User: The target is UPF0251 protein MA_4245 from Methanosarcina acetivorans: MKKCRGRPKCPRRVEQTPDITYFKPRGVPLSDLEVVSLTVEELEALRLVDIEGLRQEDAASRVGISRRAFWEDLKSARMKVAIALSKGKAIEIKGGNYIRAESSDINEDADT

The starting design is an antibody Fv: VH: EVQLVESGGGLVQPGGSLRLSCAASGFTFDDPVSNWVRQAPGKGLEWVGQIRGKSSSYTTHYAESVKGRFTISRDDSKNSLYLQMNSLKTEDTAVYYCARYPSVYSRTDYWGQGTTVTVSS VL: DIVMTQTPLSLSVTPGQPASISCKSSQSLLFKGVDDLLNWVLQKPGQSPQRLIYEASDRDSGVPDRFSGSGSGTDFTLKISRVEAEDVGVYYCMQLIPPKTFGQGTKLEIK

Backbone model:
Amino acid sequence: MKKCRGRPKCPRRVEQTPDITYFKPRGVPLSDLEVVSLTVEELEALRLVDIEGLRQEDAASRVGISRRAFWEDLKSARMKVAIALSKGKAIEIKGGNYIRAESSDINEDADT
Amino acid sequence: EVQLVESGGGLVQPGGSLRLSCAASGFTFDDPVSNWVRQAPGKGLEWVGQIRGKSSSYTTHYAESVKGRFTISRDDSKNSLYLQMNSLKTEDTAVYYCARYPSVYSRTDYWGQGTTVTVSS
Amino acid sequence: DIVMTQTPLSLSVTPGQPASISCKSSQSLLFKGVDDLLNWVLQKPGQSPQRLIYEASDRDSGVPDRFSGSGSGTDFTLKISRVEAEDVGVYYCMQLIPPKTFGQGTKLEIK
């Protein structure tokens, strides 16, 4: 496995991947909708911060990237969701640069 | 409420041109897909084409029967939809409806009353 | 172009009896595995068309629950559990993958 070094974008460690990958407004045919592409690591960023409530630096460590890189993923994810909801677009979850993490990689989660 | 009013229909000879307009009122914030549909006398409905909104760069799609002859455009500042019909044929004789299908902010489809185009020598 | 085939093309029904209209498409309308892009549209005599059912099975606002849509992929059905006099008109299925197309229409009459 290649080590994560700054210039190529580092793979993000994600703990969950979705089985349901499409979200759309009801009553508007998908063929008439624009589609916002949300990457798997962008969804993970939303989950760790906006659902699980981690601080961004803690979430970045868990994902295996810098705080700045994580902030960029989170900002992108939030913008994409806001655009989709406010402009009536579909969301498709696909792609990204990630590695599936095992839950055993999370060592000190229970005592804080 | 939302209203759609078509105009510009009339009698024209084969090979001629005609421009239909559809004026809309009562729209709120959304970016709808706008459609032209026609109905020949005593016949069923036929989709003519559509134009997407600004966020989709106003891309258009056409039925094969009209492709290359008809052009759909819109002017969002006038809340208006247009159908430019060129090289008209007798089979283009129909009532022409403009229609807007539901969007996120408006769940009801809207249809105008129709405008009649007659292509006859 | 996707061809939409309706059967029957004409239907004469005694009030209170059920009615069923079939619509078959030449290609699957289950778009991206998510959305069956099929509407049912009614044109009552002397009126502009109006949507009844969207996404194959969802009733539009104000449509009575005696109307139901079903099916997926290529085979779709509109059912009216008890036909009433106000239901007369021409029923179209419409597929929404551009270029969009209608079925031939089914004229419903009361006998």

How does it sit on the target?

Advisor: All structures and outcomes here are a model's predictions, not measurements. Numbering is sequential along each chain. Binder residues carry VH or VL, and the rest are the target's.

VL covers the stretch from Tyr22 to Asp32. Its first CDR loop surrounds Leu30, while VL Asp35 and VL Glu55 form salt bridges with Lys24. VH Arg52 binds the backbone of Ser31 and Asp32, VH Ser56 hydrogen-bonds to Glu34, and the third VH loop reaches Ser86 and Gly88. Each trial modifies the best design so far, the parent.

User: What happens with VH proline 102 to tryptophan and VH arginine 107 to tryptophan?

Advisor: The design ranks about the same, so the parent stays. VH Trp107 lies against Pro25, Gly27, Val28 and Gly88 and bonds backbone to backbone with Arg26, which the arginine only grazes. VH Trp102 finds no stable partner, and VH Arg52 lets go of Asp32, so gains and losses may cancel.

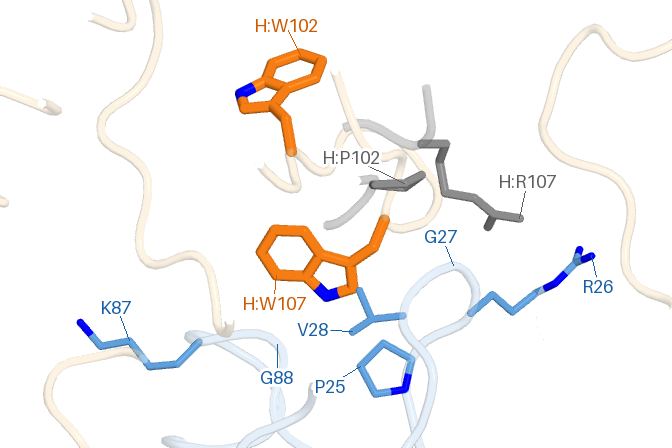
VH proline 102 and VH arginine 107 to tryptophan near Pro25 to Val28 and Gly88, with old side chains gray, new ones orange and target residues blue. In every panel, a dashed line is a polar contact in that particular model; the discussion ignores those that don't recur across predictions.

User: And VH serine 55 to arginine with VL phenylalanine 31 to tryptophan?

Advisor: Computed binding goes down, and both are dropped. In the parent, VH Ser55 brushes Glu34 and VL Phe31 rests on Leu30 and Ser31. The larger replacements may fit poorly, but the variant has no reliable pose to inspect.

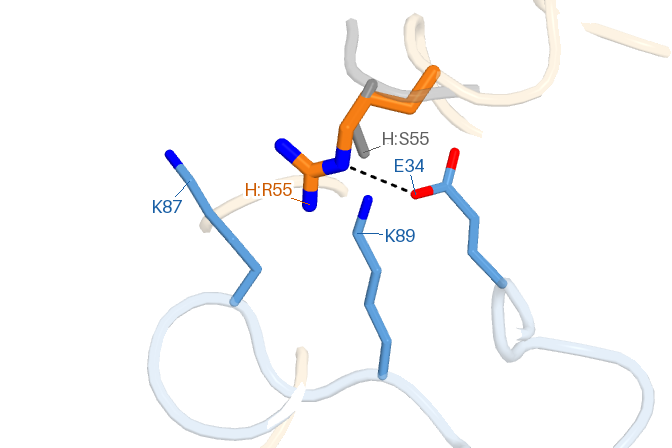
VH serine 55 to arginine, with Glu34, Lys87 and Lys89.

User: What about VL valine 34 to threonine and VL leucine 96 to tyrosine?

Advisor: This ranks far worse and is discarded. The valine covers Tyr22 and Leu30, and the leucine sits against Pro29. Adding hydroxyls and a bulky ring could disturb that nonpolar packing, though the new contacts are too uncertain to say.

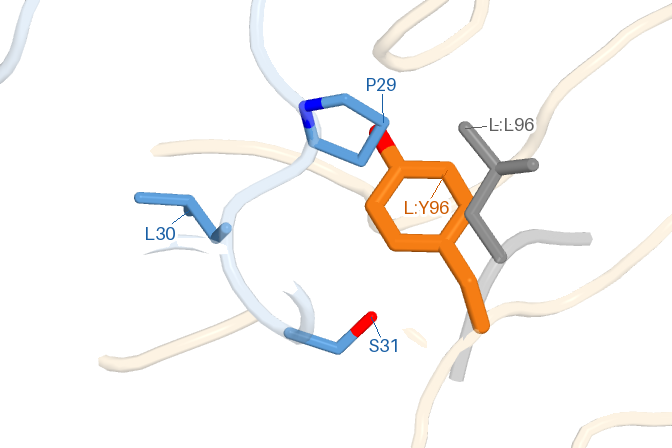
VL leucine 96 to tyrosine, with Pro29, Leu30 and Ser31.

User: How about VL phenylalanine 31 to tyrosine and VL valine 34 to tyrosine?

Advisor: The pair ranks worse, leaving the parent in place. Both original residues touch Leu30, which two tyrosines might crowd. No dependable pose is available to check.

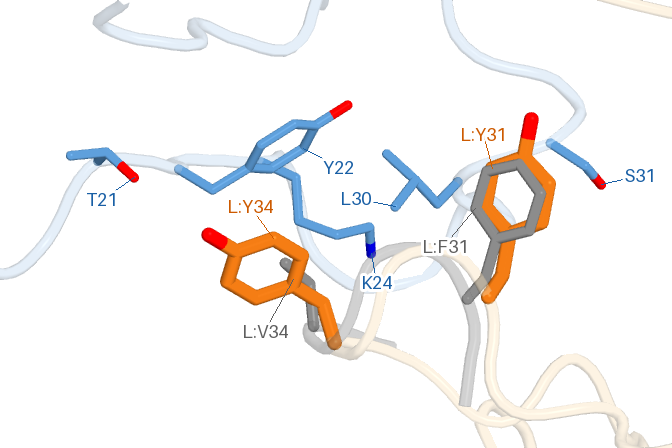
VL phenylalanine 31 and VL valine 34 to tyrosine, with Tyr22, Leu30 and Ser31.

User: What do VH tyrosine 105 to phenylalanine and VH arginine 107 to glutamate do?

Advisor: Computed binding goes up slightly, making this the parent. Without its hydroxyl, VH Phe105 gives up the bond to the Ser86 backbone. VH Glu107 has no steady contact, but replacing a positive charge near Arg26 may ease repulsion. Arg26 also trades its salt bridge with VL Asp58 for a hydrogen bond with VL Tyr54. Neither substitution can be credited alone.

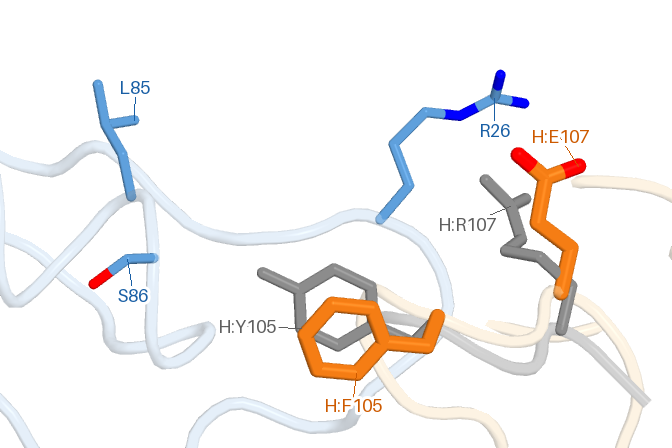
VH tyrosine 105 to phenylalanine and VH arginine 107 to glutamate, with Arg26, Leu85 and Ser86.

User: And VH proline 102 to phenylalanine with VL leucine 37 to tryptophan?

Advisor: Computed binding goes down sharply, so neither is kept. The proline skims Gly27 and Val28, and the leucine fits against Pro29 and Ser31. The variant cannot be placed with confidence, which leaves the cause open.

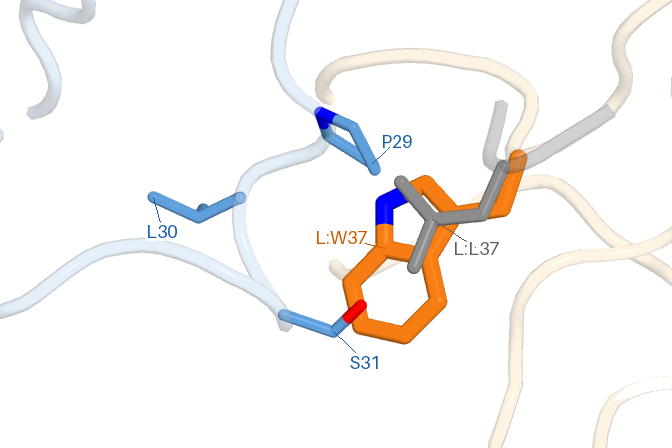
VL leucine 37 to tryptophan, with Pro29, Leu30 and Ser31.

User: What about VL lysine 100 to arginine?

Advisor: The ranking barely moves, and lysine stays. Both form a salt bridge with Asp32, suggesting that either positive side chain serves.

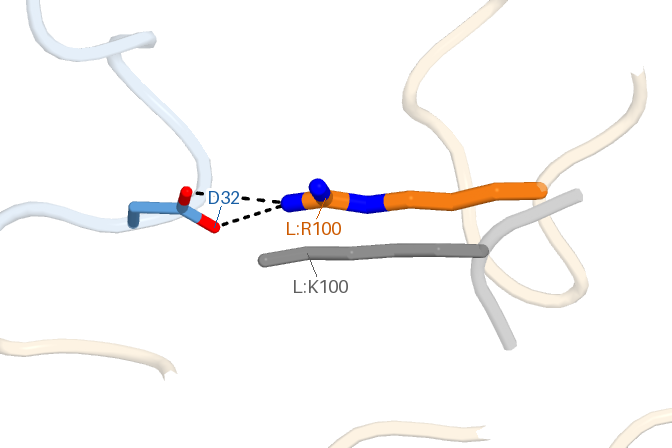
VL lysine 100 to arginine, with Asp32.

User: How does VL leucine 37 to tryptophan fare with VL leucine 96 to histidine?

Advisor: It ranks about level with the parent, which is retained. VL Trp37 spreads over Gly27 to Pro29. VL His96 preserves the leucine's contacts and adds a hydrogen bond to Asp32, but bonds to Arg26, Gly27 and Glu34 disappear elsewhere. Tryptophan can thus be accommodated, at least with this partner.

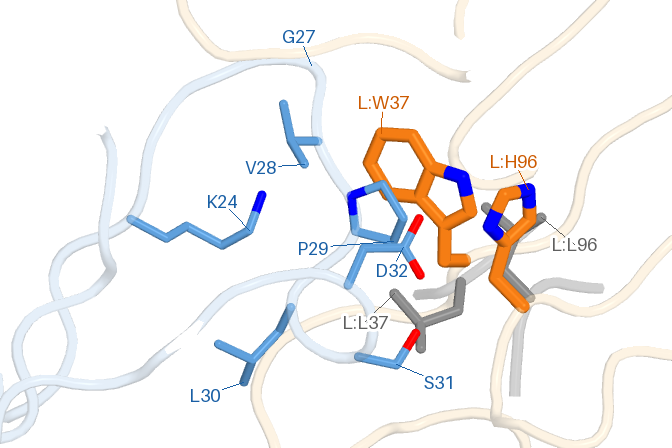
VL leucine 37 to tryptophan and VL leucine 96 to histidine, with Lys24 and Gly27 to Asp32.

User: What about VH phenylalanine 105 back to tyrosine, with VL aspartate 36 to glutamate?

Advisor: The design ranks better and becomes the parent. Neither new residue steadily touches the target, and VH Val104 loses contact with Gly88, so the contacts do not explain the gain.

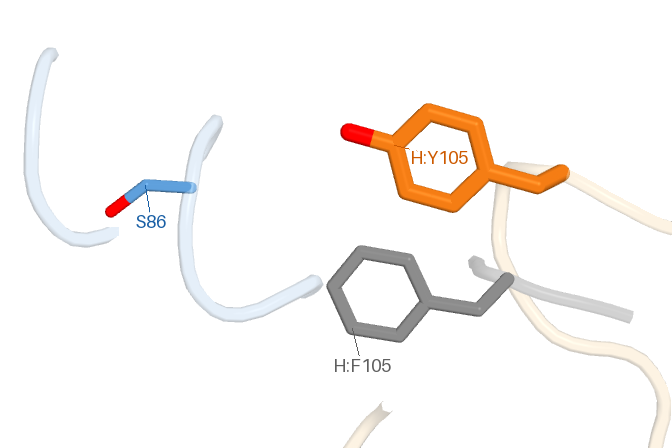
VH phenylalanine 105 to tyrosine, with Ser86.

User: And VL aspartate 35 to glutamate?

Advisor: Computed binding goes up, and the substitution is carried forward. Both acids lie against Lys24 and Leu30, form a salt bridge with the lysine and hydrogen-bond to the leucine's backbone. Glutamate's extra methylene may let it reach the same partners with less strain.

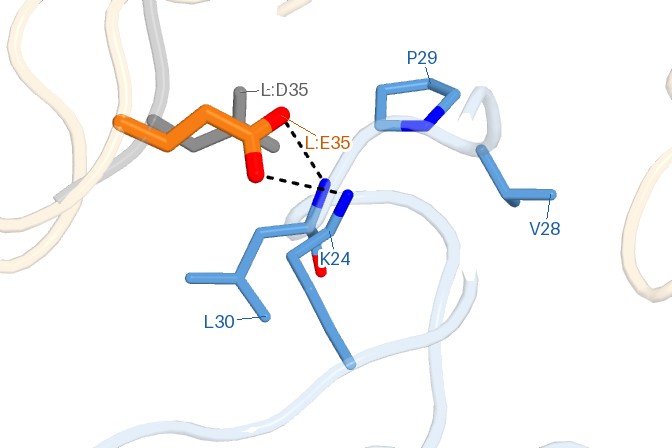
VL aspartate 35 to glutamate, with Lys24 and Val28 to Leu30.

User: What follows from VH proline 32 to aspartate and VL valine 34 to phenylalanine?

Advisor: This probably ranks worse, so the parent stands. VL Phe34 covers Tyr22 and Leu30 as valine does, and VH Asp32 has no lasting contact. VH Asp31 gains a salt bridge with Lys89, but VH Ser56 loses its bonds to Glu34, which may matter more.

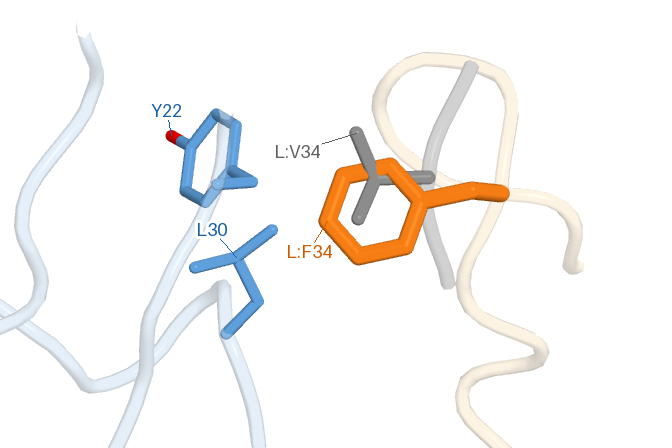
VL valine 34 to phenylalanine, with Tyr22 and Leu30.

User: How about VH valine 33 to asparagine and VL proline 98 to glutamine?

Advisor: The pair ranks worse and is dropped. VH Asn33 replaces packing against Asp32 with a bond to its backbone, while VL Gln98, like the proline, hardly reaches the target. VH Ser55 and VH Ser56 each lose hydrogen bonding to Glu34, a possible cost.

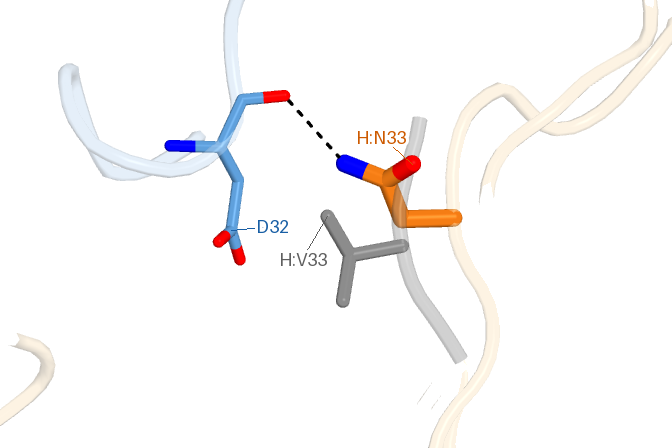
VH valine 33 to asparagine, with Asp32.

User: And VH tyrosine 101 to histidine, with VL glutamate 35 back to aspartate?

Advisor: Computed binding goes down, and the parent remains. VH His101 lies on Gly27 and Val28 instead of Pro29 and Asp32, and VL Asp35 lacks the Lys24 salt bridge here. That fits a preference for the longer acid, though either substitution could contribute.

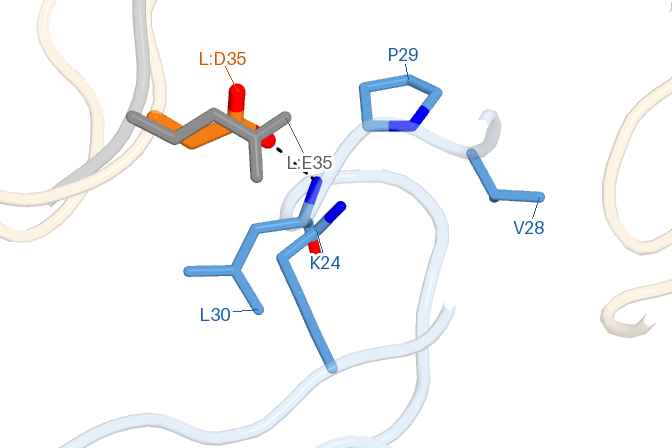
VL glutamate 35 to aspartate, with Lys24 and Val28 to Leu30.

User: What about VH serine 55 to threonine and VL leucine 37 to glutamate?

Advisor: Computed binding is about unchanged, and neither is adopted. VL Glu37 retains the leucine's packing and adds hydrogen bonds to Leu30 and Ser31. VH Thr55 bonds to Lys89 instead of Glu34. The cost of burying a charge, or VH Arg52's lost hold on Asp32, may offset the new bonds.

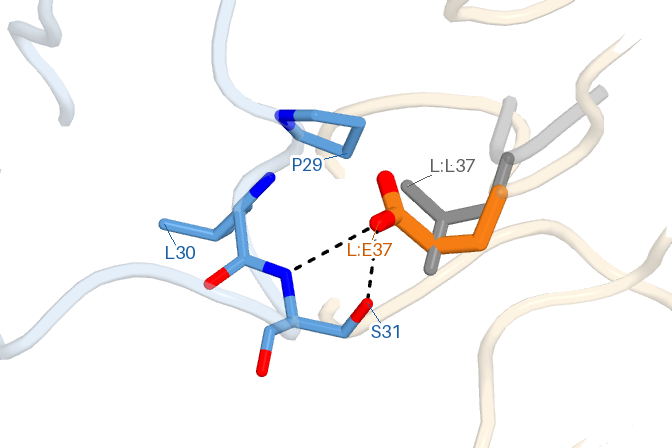
VL leucine 37 to glutamate, with Pro29, Leu30 and Ser31.

User: And VH tyrosine 105 to phenylalanine by itself?

Advisor: It ranks about the same, so tyrosine stays. Neither ring holds a stable contact. This suggests that the earlier gains involving this position owe more to VH Glu107 and VL Glu36, although the backgrounds differ.

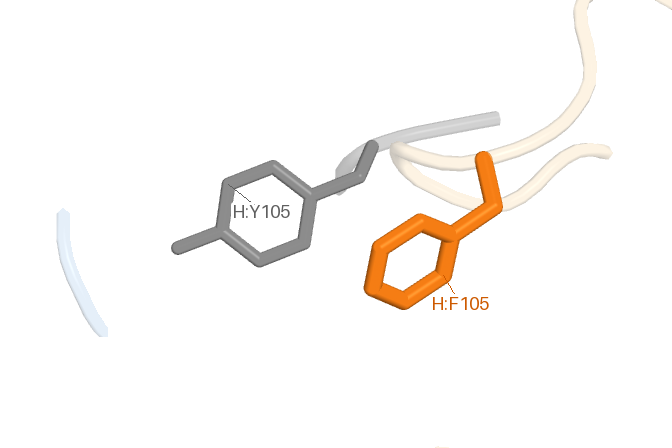
VH tyrosine 105 to phenylalanine, with the old binder laid onto the new pose and no target residue close enough to draw.

User: Which design is best overall?

Advisor: The one carrying VH arginine 107 to glutamate, VL aspartate 35 to glutamate and VL aspartate 36 to glutamate: VH: EVQLVESGGGLVQPGGSLRLSCAASGFTFDDPVSNWVRQAPGKGLEWVGQIRGKSSSYTTHYAESVKGRFTISRDDSKNSLYLQMNSLKTEDTAVYYCARYPSVYSETDYWGQGTTVTVSS VL: DIVMTQTPLSLSVTPGQPASISCKSSQSLLFKGVEELLNWVLQKPGQSPQRLIYEASDRDSGVPDRFSGSGSGTDFTLKISRVEAEDVGVYYCMQLIPPKTFGQGTKLEIK

It ranks far better than the start, and its interface is predicted with moderate confidence.

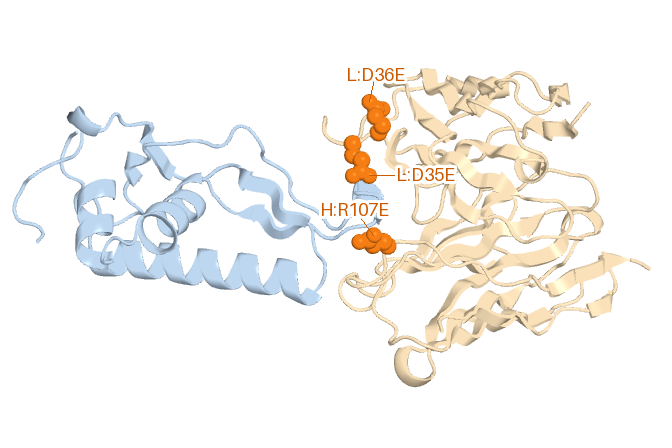
The whole final complex, with the target pale blue, the binder pale orange and side chains that differ from the start as orange spheres.

User: What does this target want from a binder?

Advisor: The predictions favor acids facing its basic residues. VL Glu35, the best-supported single improvement, joins VL Glu55 at Lys24, and VH Glu107 pairs with Arg26 in the final model. They also favor keeping nonpolar packing around Tyr22, Pro29 and Leu30, supplied by VL Phe31, VL Val34, VL Leu37, VL Leu96 and VH Tyr101. Asp32 accepts lysine or arginine at VL 100, and Glu34 takes hydrogen bonds from VH Ser55 and VH Ser56.

The predictions argue against larger aromatics at VL 31 and VL 34, though that evidence comes from paired substitutions. Avoid adding bulk or polar groups simply to make more contacts, since new ones here often come at the expense of those holding Asp32 and Glu34.